Editing a minibinder against a GIY-YIG domain protein

The target is a GIY-YIG domain-containing protein from Bacillales, with this sequence: MINIEIPKRSLSIPVSEIHKVSSDSGVYFMRDSNGEIVYIGESLNLKKRLTKHMAGKSSTTKRFYHMFHSIDVLYCDRKDRKIYELYAINLFNPIGNVDGNESVSKVELKKRREDWIRSL

Its site joins two mostly helical stretches, one including K62, R63, Y65 and H66, the other R113, E114, W116, I117, R118 and L120.

The starting binder has 69 residues in three helices: DEPLQQLISSLRVQVSDAPGNKEATEVFAEVDAINTEFLKEKSPAERQALKNILKELAIEIFDALDASQ

This is the structural model for those sequences.
């Protein structure tokens, strides 16, 4: 039963502590400084994937990863990770996971990035 | 501060990866010049003014990079 709750997160850390994430498989939730989930992803190697995001080397997030403040991690069996990711994206609808054809979502993402830059 | 410098470093890489984007390249040259002054010893008012300029230039670079997507 997909009831449907995503399991309790295994780890919640600020982005400065990604070294604490193991090289296990699972799902990750990127949060902004307000605690809002702005991007959800999966990996067979969470440490490698998160390091790539925070180095600005991931094409999916390189335009907005600077907004990431904290990360929740859900370690899970590799066969479950894509199911949990898909469910979580549909449940939380993070602004960073929107389809590239959704012009309204792109405008809102740009505005949030501008707000973050101006808050520095 | 570290977040602003990390942003500038990230933009340097992203702009260098898009050499055909002349607008982003030209704006980043201004970022480099302003950031050089920002890193010197400045009064608090001078530092804040340079920081505000850097923030607005960073927004312009993102806009230029996004327009080429």
């Amino acid at each position: 039963m997909i009831n449907i709750e995503i399991p309790k997160r295994s780890l919640s850390i600020p982005v400065s502590e990604i070294h604490k994430v193991s090289s296990d498989s699972g799902v990750y939730f990127m949060r902004d400084s307000n605690g809002e989930i702005v991007y959800i992803g999966e990996s067979l190697n969470l440490k490698k994937r998160l390091t790539k995001h925070m180095a600005g080397k991931s094409s999916t997030t390189k335009r907005f990863y600077h907004m990431f403040h904290s990360i929740d991690v859900l370690y899970c069996d590799r066969k479950d990770r894509k199911i949990y990711e898909l469910y979580a994206i549909n449940l939380f609808n993070p602004i960073g996971n929107v389809d590239g054809n959704e012009s309204v979502s792109k405008v809102e993402l740009k505005k949030r990035r501008e707000d973050w830059i101006r808050s520095l | 501060d570290e977040p602003l410098q990390q942003l500038i470093s990230s933009l340097r890489v992203q702009v260098s990866d898009a050499p055909g984007n002349k607008e982003a390249t030209e704006v980043f040259a201004e970022v480099d010049a302003i950031n050089t002054e920002f890193l010197k010893e400045k009064s608090p008012a001078e530092r804040q003014a340079l920081k505000n300029i850097l923030k607005e230039l960073a927004i312009e670079i993102f806009d230029a990079l996004d327009a080429s997507q």

Every structure and binding outcome here is computed rather than measured. Each round edits the template, meaning the best design so far.

Binder S10, in helix 1, hydrogen-bonds to target Y65 and H66, while binder I59, in helix 3, rests against target E114, I117 and R118. How do S10G and I59Y together change binding? They sharply erode predicted binding, leaving no reliable pose. Glycine may loosen the helix, or tyrosine may crowd the interface.

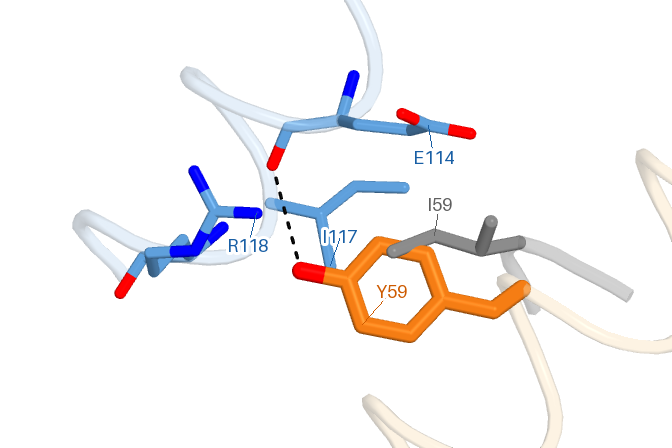
I59Y is shown with target E114, I117 and R118, with the old side chain gray, the new one orange and target residues blue. Here and below, any dashes link polar atoms that lie close in one sampled model; the text follows the consensus of the predictions, so the two can differ.

Binder F62, in helix 3, nestles among target R63, H66, R113 and I117. True or false: the F62E variant binds less tightly than the template? True, it is predicted to bind far less tightly, and its placement is uncertain. Despite the nearby arginines, a carboxylate apparently cannot replace a ring that bridges both stretches of the site.

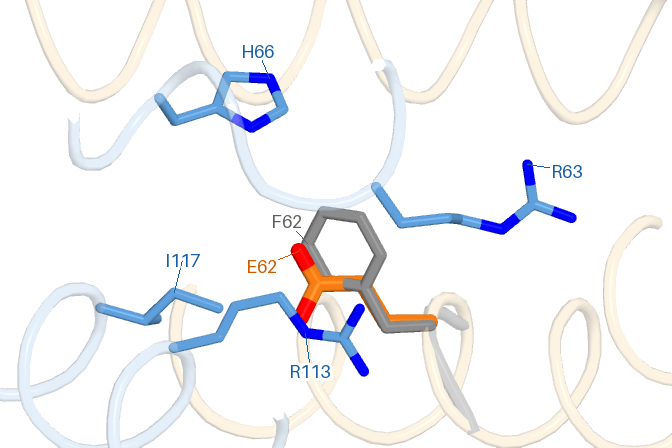
F62E is laid onto the template's pose among target R63, H66, R113 and I117.

In helix 3, binder K55 lies along target I117, R118 and L120, hydrogen-bonding to the backbone of the last two, and binder L65 grazes target R63. Is a K55L and L65Y variant worth synthesizing for tighter binding? No, it is predicted to bind worse. No dependable pose emerges. Leucine cannot make lysine's side-chain hydrogen bonds, though the tyrosine may also contribute.

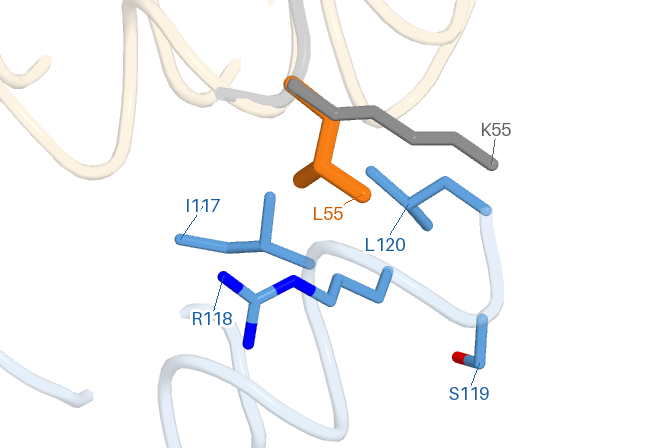
K55L is laid onto the template's pose beside target I117, R118, S119 and L120.

Binder D66, in helix 3, forms salt bridges with target R113 and R63, and the binder's terminal Q69 brushes the latter. Would D66K with Q69W disrupt binding? Yes, modelled binding is severely disrupted, with no trustworthy pose. Lysine facing arginines suggests repulsion, but the tryptophan's effect cannot be separated out.

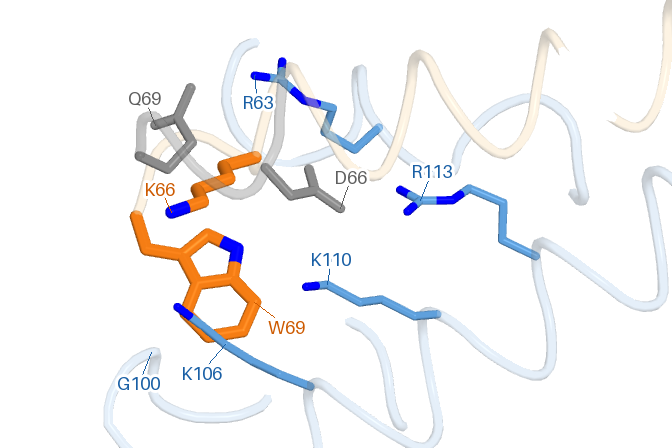
D66K and Q69W are laid onto the template's pose near target R63, K110 and R113.

Binder Q6, in helix 1, has no lasting contact with the target. Would Q6R compromise the binder's hold? Unlikely; the hold is predicted to tighten. Arginine finds no steady partner either, so contacts do not explain the gain. Q6R enters the template.

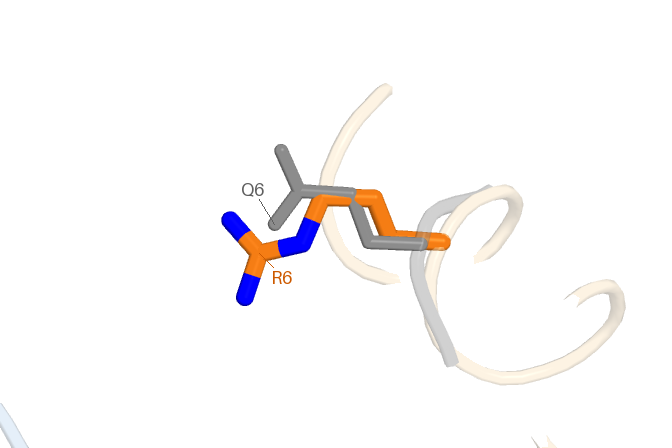
Q6R is shown with no target residue close enough to draw.

In helix 1 of this template, binder S10 hydrogen-bonds to target H66, and binder Q14 lies against target K62 and bonds to its backbone. How do S10A and Q14N change binding? They greatly boost predicted binding, and both are carried forward. Alanine sits against target Y65 and H66, while asparagine keeps glutamine's contacts and adds a hydrogen bond to target R63. Binder L4 loses touch with target L120. A small, helix-favoring methyl group and a shorter amide may fit more snugly, though neither edit can be credited alone.

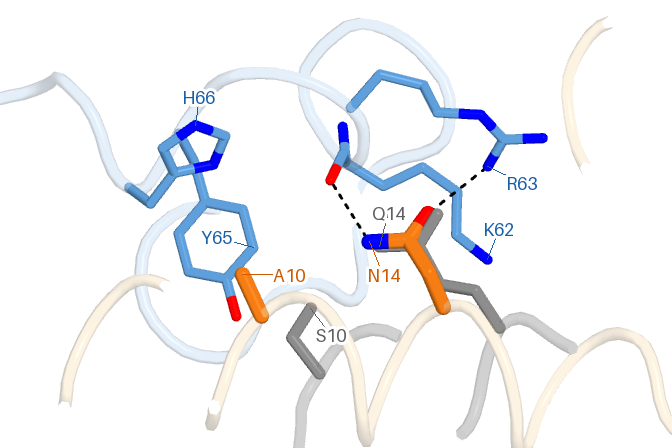
S10A and Q14N are shown with target K62, R63, Y65 and H66.

Binder E56, in helix 3, makes a salt bridge with target R118. True or false: the E56Y variant binds less tightly than the template? True, its computed binding is weaker. Tyrosine makes no lasting contact, so the lost charge pair is the likely cost.

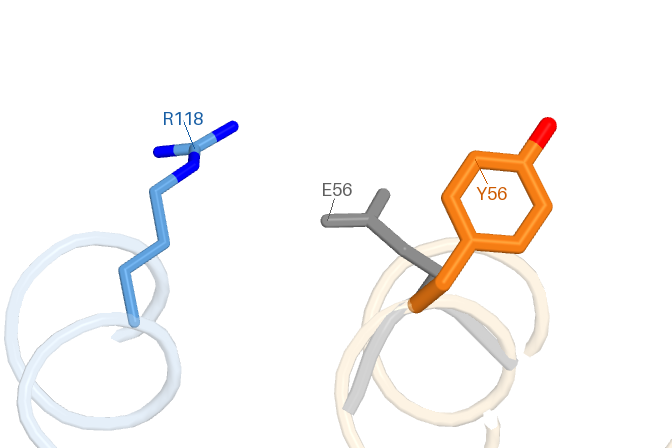
E56Y is shown with target R118.

Binder K51, also in helix 3, leans on target L120, while binder E56 pairs with target R118. Is a K51F and E56N variant worth making for tighter binding? No, it is expected to bind worse. The binder adopts a different pose, with phenylalanine against target I4 and asparagine unpartnered. Losing the salt bridge again plausibly contributes.

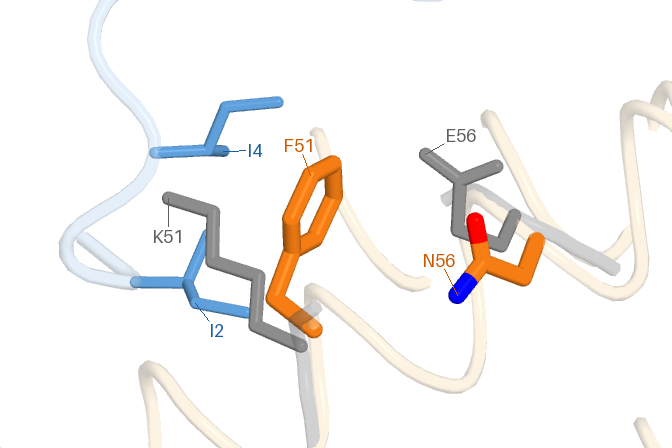
K51F and E56N are shown near target I2 and I4, with the old binder laid onto the new pose.

Binder R6 only skims target V15, M54 and H66, whereas binder A10 sits against target Y65 and H66. Would R6S with A10F disrupt binding? Yes, predicted binding falls steeply, and no pose is convincing. Phenylalanine may be too large for alanine's space, and the earlier benefit of arginine may also be lost.

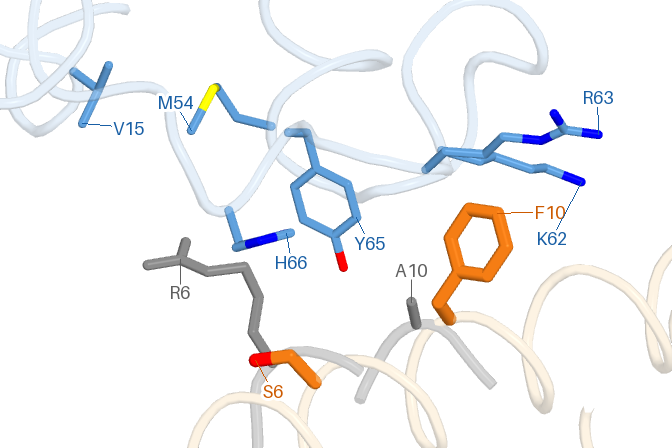
R6S and A10F are shown with target V15, M54, Y65 and H66.

This round returns to binder F62, amid target R63, H66, R113 and I117. Would F62M compromise the hold? Yes, the modelled hold is far weaker. Methionine only grazes target R63, R113 and I117, although binder N14 gains packing against target R63. A flexible hydrophobic chain seems a poor substitute for the broad ring.

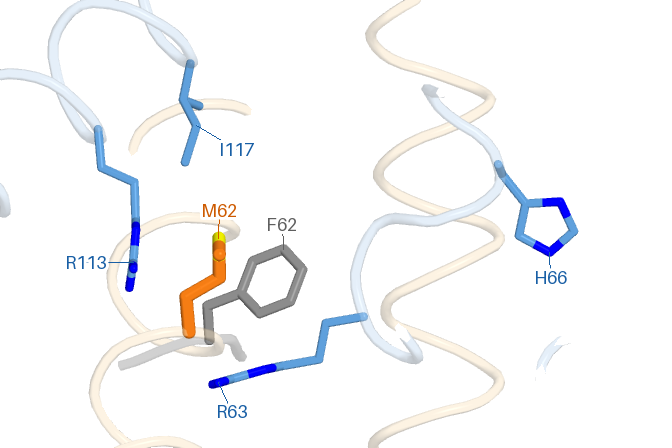
F62M is shown with target R63, H66, R113 and I117.

Binder P3, early in helix 1, rests on target W116, and binder K51 on target L120. What do P3N and K51Y do to binding? They erode it heavily in the prediction. The pose shifts, and neither new residue keeps a steady contact. The original pair may help seat the binder on this nonpolar patch.

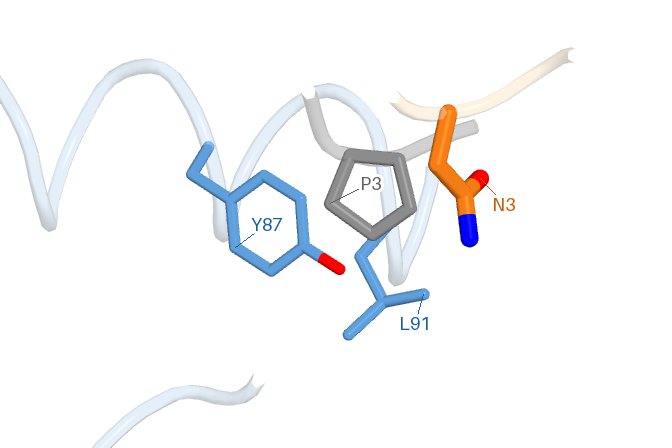
P3N is shown near target Y87 and L91, with the old binder laid onto the new pose.

Binder S9, in helix 1, brushes target Y65, and binder I59 fits against target E114, I117 and R118. True or false: the S9F and I59W variant binds less tightly than the template? True, predicted binding is much weaker, with no reliable placement. Crowding at position 59 would fit both this result and the one with tyrosine, but neither substitution is tested alone.

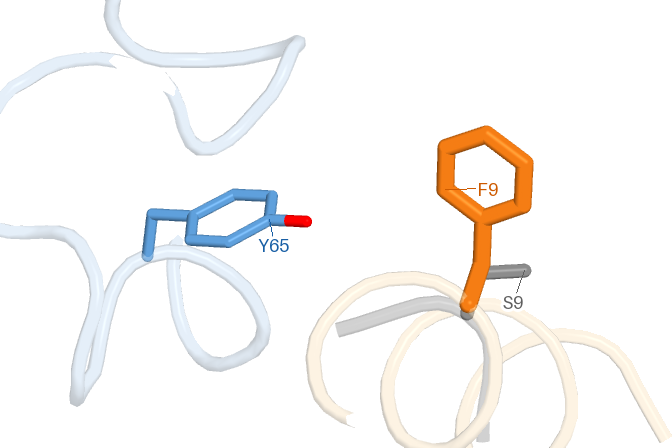
S9F is laid onto the template's pose beside target Y65.

Binder L57, in helix 3, has no steady target partner, and binder Q69 just reaches target R63. Is an L57K and Q69S variant worth synthesizing for tighter binding? Yes, it is predicted to bind far better, and both edits join the template. The lysine has no steady partner either, and serine only grazes target R63, so contacts leave the gain unexplained.

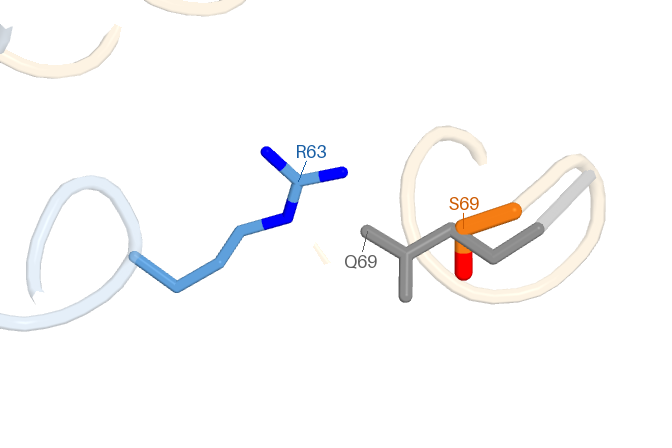
Q69S is shown with target R63.

Binder T36, in helix 2, makes no lasting target contact. Would T36A disrupt binding? No, computed binding looks undisturbed. Alanine is equally unengaged, which probably explains the result, and the template keeps threonine.

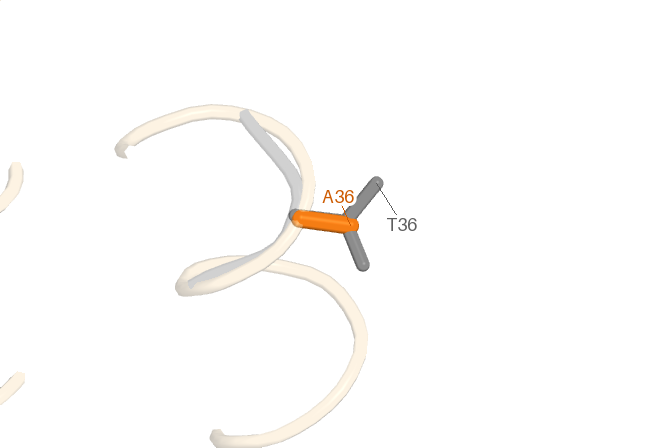
T36A is shown with no target residue close enough to draw.

Binder R6 now lightly touches target H66 and F68, and binder E56 still pairs with target R118. Would R6L with E56Y compromise the hold? Yes, the predicted hold loosens. Leucine settles against target H66, but tyrosine finds no partner, and binder D17 loses its salt bridge to target K57. Any benefit from leucine apparently fails to offset the lost charge pairs.

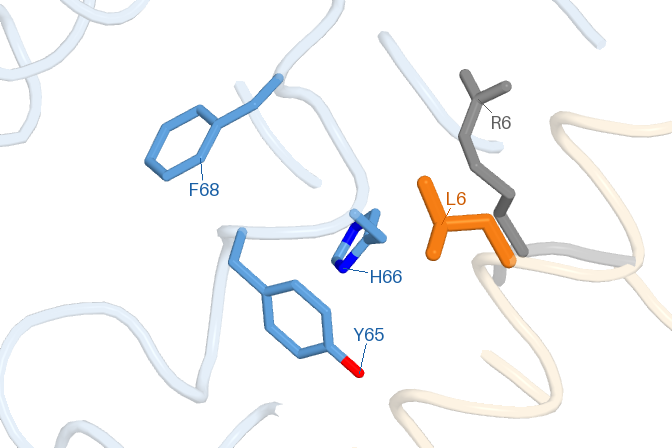
R6L is shown with target Y65, H66 and F68.

Binder P3 meets target W116, and binder F62 spans target R63, H66, R113 and I117. How do P3A and F62L change binding? They weaken modelled binding. Alanine still meets target W116, and binder D17 gains contact with target K62, but leucine packs only against target R113. The missing ring is the likelier cause.

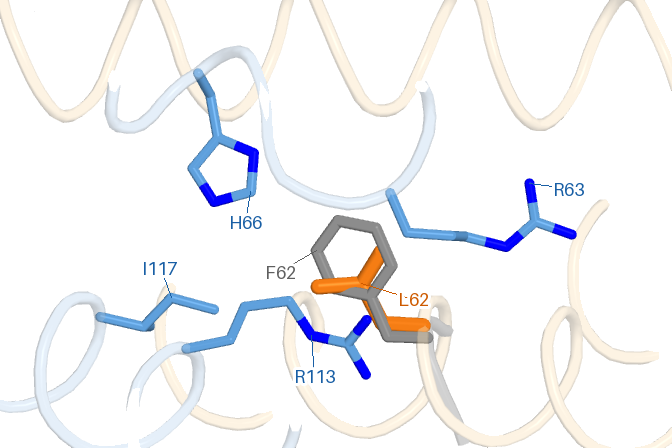
F62L is shown with target R63, H66, R113 and I117.

The best design carries Q6R, S10A, Q14N, L57K and Q69S. It has a confidently modelled interface and is predicted to bind far better than the start: DEPLQRLISALRVNVSDAPGNKEATEVFAEVDAINTEFLKEKSPAERQALKNILKEKAIEIFDALDASS

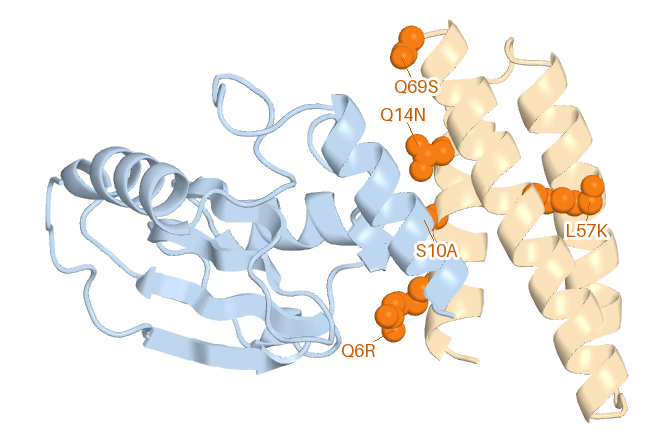
The final complex shows the target in pale blue and the binder in pale orange, with side chains that differ from the start as orange spheres.

In binder helix 3, the predictions favor phenylalanine at 62, bridging both stretches of the site, and glutamate at 56, facing target R118. Paired edits also suggest keeping a compact hydrophobe at 59, an acid at 66 for target R63 and R113, and lysines at 51 and 55, the latter bonding to the target's backbone.

In binder helix 1, they favor alanine at 10 together with asparagine at 14. Nonpolar binder P3 and L7 cover target W116, and acidic binder D17 meets target K57 and K62. Arginine at binder position 6, and lysine at 57 combined with serine at 69, are favored without a clear contact explanation. The predictions argue against replacing the ring at 62 or removing acids that face target arginines and, more tentatively, against large aromatics at binder positions 10, 51 and 59.